# Design review: a minibinder for the chaperone SecB

The binder covered a largely hydrophobic surface on SecB, a protein-export chaperone from Bacteroidota. This surface comprised an exposed strand edge, an adjacent loop rich in proline and isoleucine, and a helical flank bearing an arginine and a leucine. Every structure and outcome here came from computational prediction, and none from a binding experiment.

Target sequence: MGQDIKKAAFSLNGYRFNKVSLDLAGLKQDSVFDLDFKPSGLFHHNTGVFRLTFLFSAKIANVEVISVNCQAEFMFESARTLEDIPDYFYANSIAILFPYVRAFVSTVSLQANIPPIIIPTLNLSPLKDYLKANTIISNGK

Starting binder, 65 residues: MRIKIVSVDDFSEEDLERIAEEYGLDYDSVGDYVEVEVDGKEYIIVVVRDEDGEIVLALYLILER

In silico complex, binder last:
Amino acid sequence: MGQDIKKAAFSLNGYRFNKVSLDLAGLKQDSVFDLDFKPSGLFHHNTGVFRLTFLFSAKIANVEVISVNCQAEFMFESARTLEDIPDYFYANSIAILFPYVRAFVSTVSLQANIPPIIIPTLNLSPLKDYLKANTIISNGK
Amino acid sequence: MRIKIVSVDDFSEEDLERIAEEYGLDYDSVGDYVEVEVDGKEYIIVVVRDEDGEIVLALYLILER
Repeated sequence: MGQDIKKAAFSLNGYRFNKVSLDLAGLKQDSVFDLDFKPSGLFHHNTGVFRLTFLFSAKIANVEVISVNCQAEFMFESARTLEDIPDYFYANSIAILFPYVRAFVSTVSLQANIPPIIIPTLNLSPLKDYLKANTIISNGK
Repeated sequence: MRIKIVSVDDFSEEDLERIAEEYGLDYDSVGDYVEVEVDGKEYIIVVVRDEDGEIVLALYLILER
């Protein structure tokens, strides 16, 4: 088994939405939404678990209409330091998680009986860089 | 990223349905959507229910990606 294959082996253990807020009082026809995405990571060196926290917000004129906190856990077989995490993980983890975040945002807005908020297809390059820059290591209790 | 909710009046209902069908939108699945490009502008067409519970299409304009 090759070294690169072992280091690259990771899987999504699960995800959950820790917090959701909606404030739709100001929503109207022709509203313009500013969408913001802030992924961050906490790597537990003892277990090889990478906890990805994905924050999403949608604002109209700087007033938050939707916010979502999604937390996911990825398991690495062999990685135990930040340097062990392959560079492609940061884009791939976001690509794996994003469809669930998009689906959740659309589902919640649809159930609020408004036209659903659909997050457009993302450019992963800046998001992976942001995630990598905002990933820290923990002693993993 | 920035999007704008627009009315279907930017397109005739017939034209919107034709575009959505061409891109493979499933009209029976509320919440299904497609991203489309028309005349250099990017949109999302999404299946929703109106106030009477009828299945219709909604249109969003993608202003900044």

The binder's first strand paired with the SecB backbone between Asp30 and Leu35, while its other strands covered the target loop from Pro115 to Thr121. Each step applied three swaps to the reference, meaning the best design so far. Residues below belong to the binder unless assigned to SecB or the target.

## Step 1: Ile5→Leu, Phe11→Leu, Tyr33→Glu

These swaps were predicted to strengthen binding greatly, and the variant became the reference. Leu5 kept the backbone hydrogen bonds but leaned on SecB Pro115 instead of SecB Phe33, which the binder's Tyr60 now reached. Glu33 replaced a hydrogen bond to SecB Arg102 with a salt bridge. Position 11 had no steady target contact either way. Repacking and charge pairing may both have helped, but their effects were not separated.

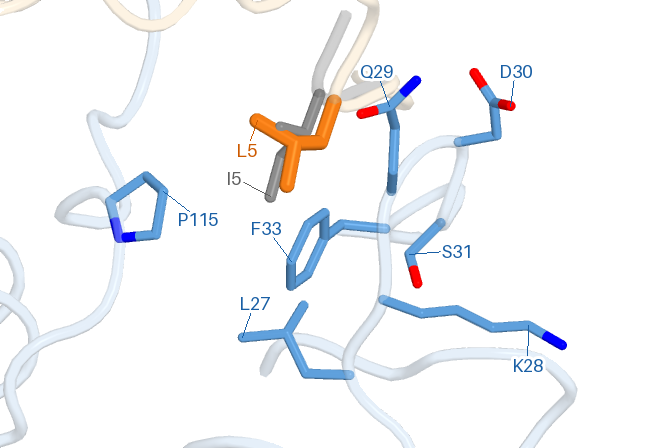
Ile5→Leu near SecB Phe33 and Pro115, with the old side chain gray, the new one orange and target residues blue. Each close-up shows one of several predicted models, with close polar atoms joined by dashes; the text follows the consensus of the predictions, so the two can differ.

## Step 2: Met1→Ala, Glu35→Ser, Val46→Ser

The variant was far inferior by the score. In the reference, Met1 lay among SecB Leu35, Phe37, Pro120 and Leu122, Glu35 hydrogen-bonded to SecB Thr121, and Val46 met SecB Pro116. The smaller replacements probably fell short of these partners, although the prediction was too uncertain to show new contacts.

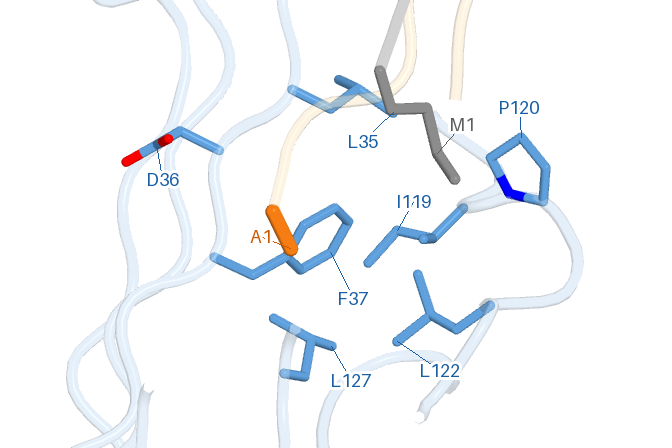
Met1→Ala, overlaid on the reference pose, near SecB Leu35, Phe37 and Leu122.

## Step 3: Ser7→Asp, Glu33→Ala, Tyr60→Phe

Predicted binding weakened sharply, and the binder could not be placed reliably. Alanine could not form the salt bridge to SecB Arg102, and phenylalanine lacked the hydroxyl that Tyr60 had offered to the backbone of SecB Pro115 and Pro116. Either loss may have mattered; Ser7 had only grazed SecB Gln29.

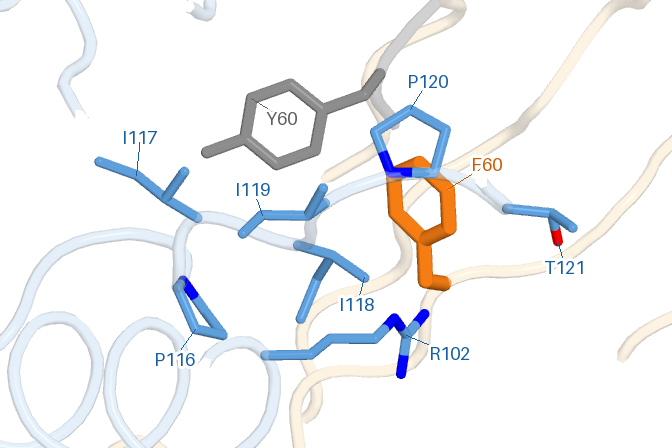
Tyr60→Phe, overlaid on the reference pose, beside SecB Pro116 and Ile118.

## Step 4: Val6→Ser, Gly31→Glu, Ala58→Val

By the score, this combination was much inferior, with no dependable binding geometry. Val6 and Gly31 had only brushed SecB Asp30 and Leu110, respectively, and Ala58 had rested on SecB Pro115. Such modest contacts did not explain the large drop, though replacing glycine might have strained the binder's second strand.

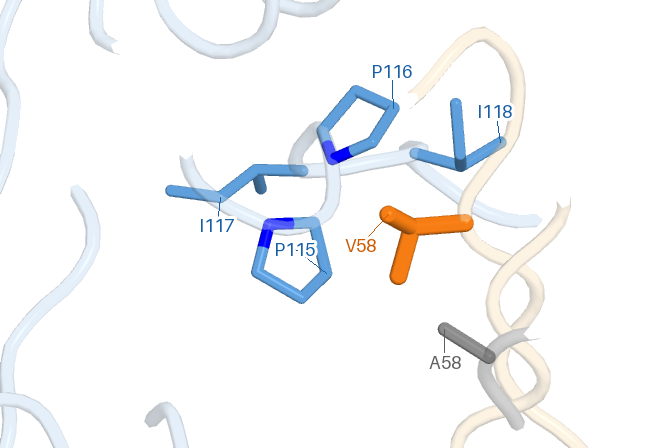
Ala58→Val, set on the reference pose, near SecB Pro115 and Pro116.

## Step 5: Met1→Leu, Glu33→Asp, Leu63→Lys

Together these were predicted to weaken binding severely, leaving the interface unresolved. Branched leucine may have fitted Met1's hydrophobic niche poorly, and aspartate had less reach toward SecB Arg102. Lysine also introduced a charge where Leu63 had made a nonpolar contact with SecB Val32.

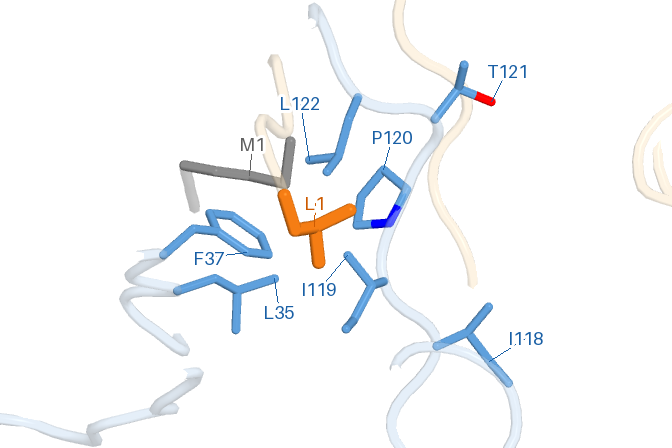
Met1→Leu, superposed on the reference pose, near SecB Leu35, Phe37 and Pro120.

## Step 6: Leu5→Ile, Glu35→Arg, Val48→Met

The result was far inferior by the score and had no trustworthy placement. Arginine could not accept hydrogen bonds as Glu35 probably had from SecB Thr121, and methionine may have crowded Val48's site against SecB Pro115 and Pro116. Ile5 had been accommodated in the starting design, making it an unlikely sole cause.

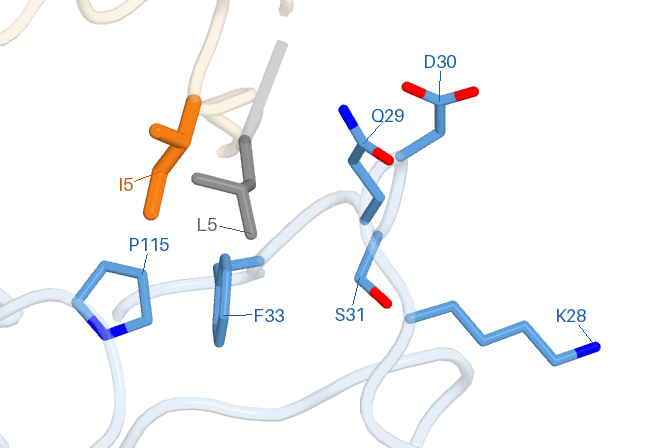
Leu5→Ile beside SecB Ser31, Phe33 and Pro115.

## Step 7: Leu5→Pro, Glu35→Asp, Tyr60→Arg

A large weakening of binding was predicted, without a credible complex. Proline, lacking an amide hydrogen, probably disrupted the pairing of position 5 with SecB Asp30 and Ser31. Aspartate shortened the side chain facing SecB Thr121, and arginine put a charge where Tyr60's ring had met SecB Phe33 and Pro116.

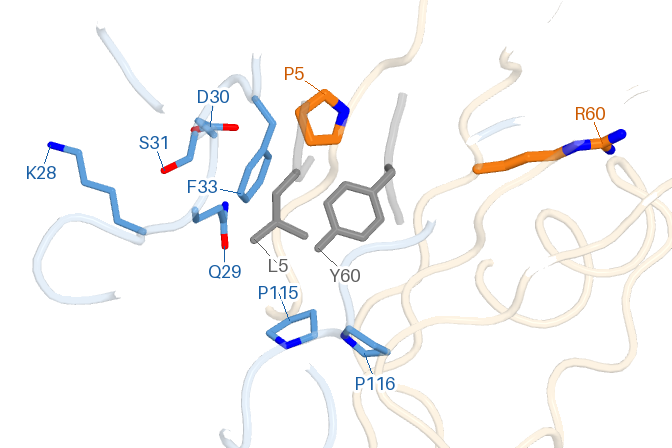
Leu5→Pro and Tyr60→Arg, overlaid on the reference pose, near SecB Ser31, Phe33 and Pro116.

## Step 8: Met1→Ile, Val46→Ile, Tyr60→Phe

These chemically conservative swaps were greatly inferior by the score, and the binder's position became uncertain. As in step 3, the hydroxyl linking Tyr60 to the target loop was removed. That pointed to a shared cause, but the isoleucines could also have fitted badly near SecB Phe37 and Pro116.

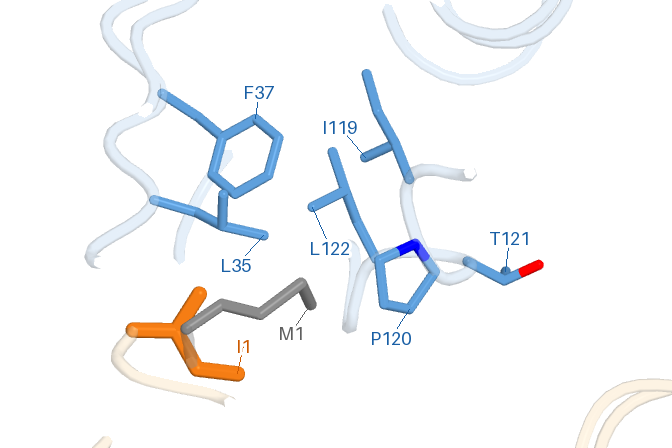
Met1→Ile among SecB Leu35, Phe37, Pro120 and Leu122.

## Step 9: Arg2→Glu, Val30→Asn, Glu33→Tyr

Modelled binding was much weaker, and no reliable arrangement emerged. The swaps removed the salt-bridge partners of both SecB Asp34 and SecB Arg102, and Glu2 may have repelled the former. Val30 had made only glancing contact with SecB Leu110, and Tyr33 had fitted the starting interface, so the charge reversal was the more plausible suspect.

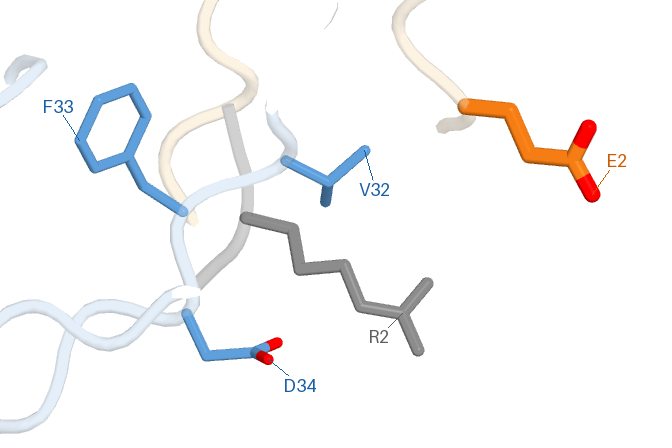
Arg2→Glu, set on the reference pose, opposite SecB Val32 and Asp34.

## Step 10: Leu5→Gln, Glu33→Arg, Arg65→Asn

This set proved far inferior by the score, with contacts too uncertain to read. Glutamine brought a polar group to Leu5's site on SecB Pro115, and Arg33 would have faced a like charge in SecB Arg102. The shorter Asn65 may have missed the backbone of SecB Thr121, which Arg65 had reached.

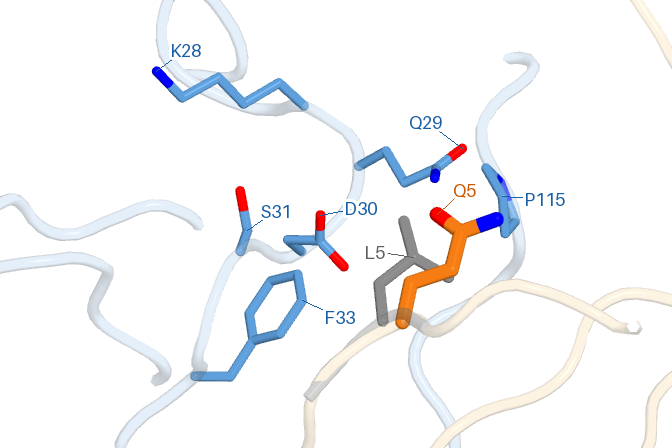
Leu5→Gln, superposed on the reference pose, near SecB Phe33 and Pro115.

## Step 11: Val30→Asp, Glu33→Tyr, Ala58→Tyr

These swaps were predicted to strengthen binding, and all were carried into the new reference. Tyr58 extended alanine's contact with SecB Pro115 to include SecB Pro116, while both Asp30 and the unchanged Val48 settled against SecB Leu110. Tyr33 stayed on SecB Ile118 but gave up the salt bridge, which was therefore dispensable in this setting. Aromatic rings sit well against prolines, so broader coverage of the loop plausibly contributed, although no swap was tested alone.

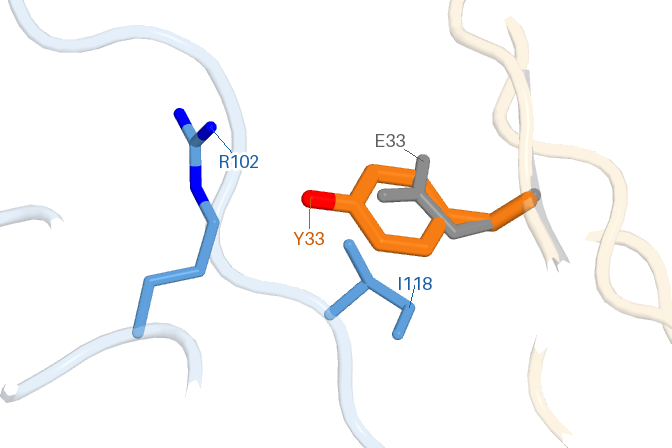
Glu33→Tyr beside SecB Arg102 and Ile118.

## Step 12: Met1→Val, Ile3→Tyr, Lys4→Glu

Against the new reference, the variant was far inferior by the score and could not be positioned with confidence. Valine probably underfilled Met1's site, whereas tyrosine may have overfilled Ile3's space among SecB Phe33, Leu35 and Pro120. Glu4 added a negative charge where lysine had lain beside SecB Asp30.

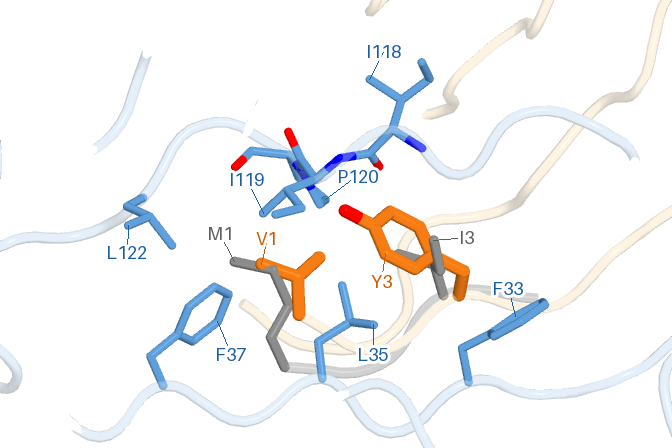
Ile3→Tyr and Met1→Val, overlaid on the reference pose, near SecB Phe33, Leu35 and Pro120.

## Step 13: Asp10→Glu, Asp30→Val, Tyr58→Glu

Binding was predicted to weaken greatly, and the complex was poorly defined. Position 10 had no lasting target contact, and Val30 had been tolerated earlier. The likeliest cost was exchanging Tyr58's ring for a carboxylate against the nonpolar SecB Pro115 and Pro116.

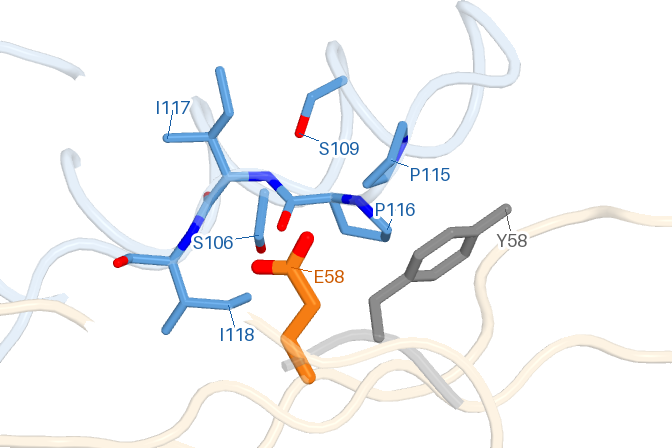
Tyr58→Glu, set on the reference pose, beside SecB Pro115 and Pro116.

## Step 14: Arg2→Asn, Ile3→Phe, Val6→Asp

The score rated this variant much inferior, and its placement was unreliable. Neutral Asn2 could not keep the salt bridge to SecB Asp34. Phe3, like tyrosine before it, may have been too bulky between the target's strand and loop. Val6 had hydrogen-bonded to SecB Gln29 through its backbone, so that contact said little about the effect of aspartate.

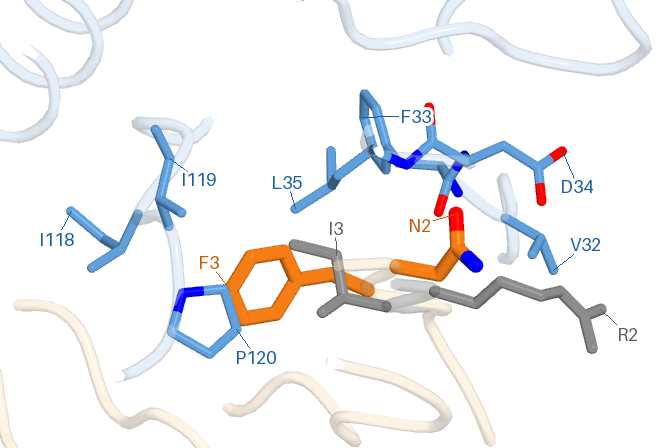
Ile3→Phe and Arg2→Asn, superposed on the reference pose, along SecB Phe33, Asp34 and Leu35.

## Step 15: Met1→Phe, Val46→Ile, Tyr60→Met

Computed binding weakened greatly, though the interface remained readable. Phe1 retained the backbone pairing and touched SecB Leu35 and Leu122, but lost SecB Phe37 and Pro120. Met60 met SecB Ile117, surrendering tyrosine's ring contacts and hydrogen bonds. Elsewhere, Arg2 no longer nestled against SecB Asp34, and Leu5 lost its bond to SecB Gln29. Ile46 kept valine's partners, suggesting that the cost lay at positions 1 and 60.

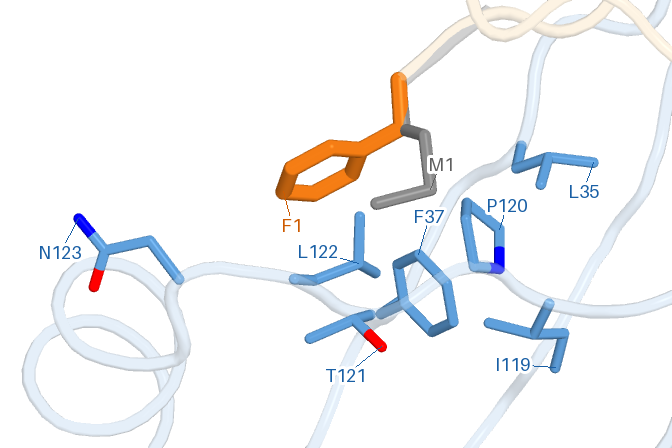
Met1→Phe near SecB Leu35, Phe37, Pro120 and Leu122.

## Step 16: Arg2→Glu, Tyr27→Gly, Tyr60→Trp

This variant was inferior by the score. Glu2 touched SecB Val32 but replaced the salt bridge to SecB Asp34 with a like-charge pairing. Trp60 kept the ring contacts and the hydrogen bond to SecB Pro116 and reached SecB Ile117, but lost the bond to SecB Pro115. Position 27 stayed off the interface. Tyr33 gained a hydrogen bond to SecB Arg102, while Met1, Ile3 and Leu5 each shed contact. Tryptophan's ability to donate a hydrogen bond may have limited the damage.

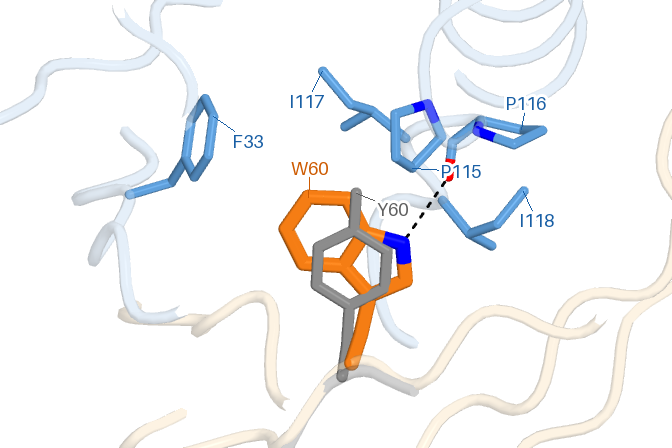
Tyr60→Trp beside SecB Phe33, Pro115, Pro116 and Ile117.

## Step 17: Ile3→Val, Tyr60→Ser, Arg65→His

These swaps were predicted to weaken binding severely and yielded no convincing complex. Valine offered less bulk to SecB Phe33 and Leu35, and histidine had less reach toward SecB Thr121. Serine retained a hydroxyl but, without tyrosine's ring, probably could not deliver it to the target loop.

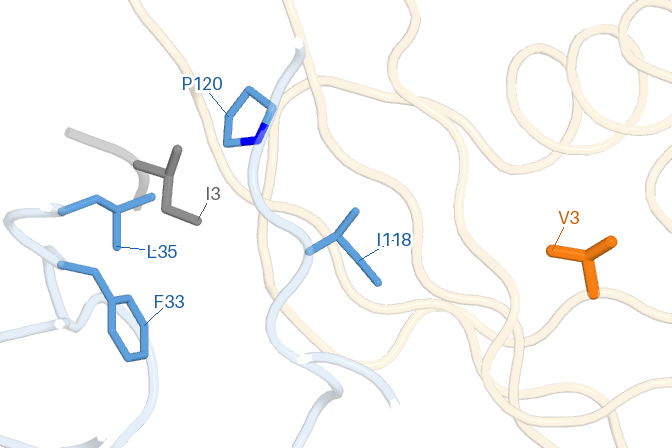
Ile3→Val, overlaid on the reference pose, among SecB Phe33, Leu35 and Pro120.

## Step 18: Val6→Leu, Gly31→Arg, Ile44→Ala

The outcome was far inferior by the score, with the binding geometry in doubt. Alanine probably left a gap where Ile44 had covered SecB Ile118 and Pro120. Arginine added bulk and charge near SecB Leu110, whereas Leu6 could in principle have kept the backbone bond to SecB Gln29.

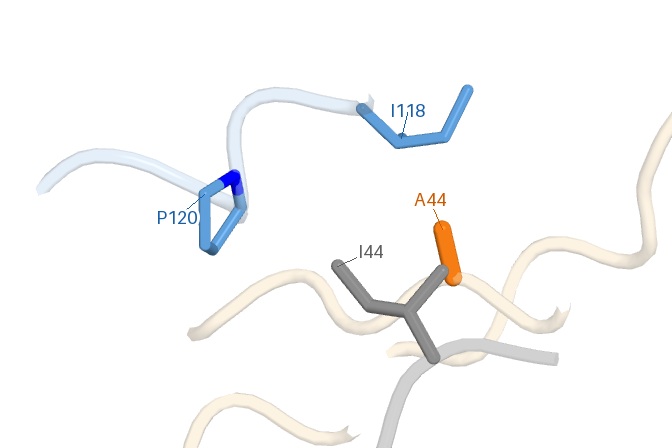
Ile44→Ala, set on the reference pose, facing SecB Ile118 and Pro120.

## The resulting design and what SecB favored

The best design came from step 11 and was far superior to the start by the score, with a confidently predicted interface. It carried Ile5→Leu, Phe11→Leu, Val30→Asp and Ala58→Tyr; position 33 had returned to tyrosine.

Final sequence: MRIKLVSVDDLSEEDLERIAEEYGLDYDSDGDYVEVEVDGKEYIIVVVRDEDGEIVLYLYLILER

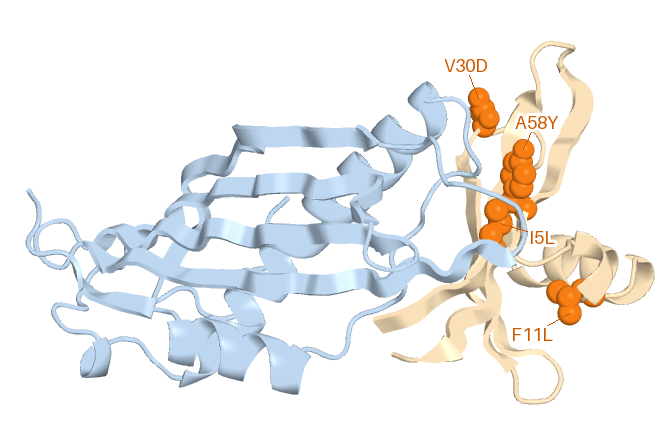
The whole final complex, with SecB pale blue, the binder pale orange and side chains differing from the start as orange spheres.

Because swaps came in groups, preferences at single positions remained inferences. Along the target's strand edge, the predictions favored intact backbone pairing, flexible Met1, medium-sized aliphatic residues at positions 3 and 5, and positive Arg2 and Lys4 near the target's aspartates. Over the loop they favored hydrophobic Ile44, Val46 and Val48, a ring at position 58, and hydrogen bonds from Glu35, Arg65 and Tyr60, which supplied both ring and hydroxyl. Position 33 accepted tyrosine or glutamate.

The predictions disfavored variants with proline or acidic residues in the first strand, aromatics at positions 1 or 3, large charged replacements for Gly31, trimmed hydrophobic side chains, or charges against the target's paired prolines.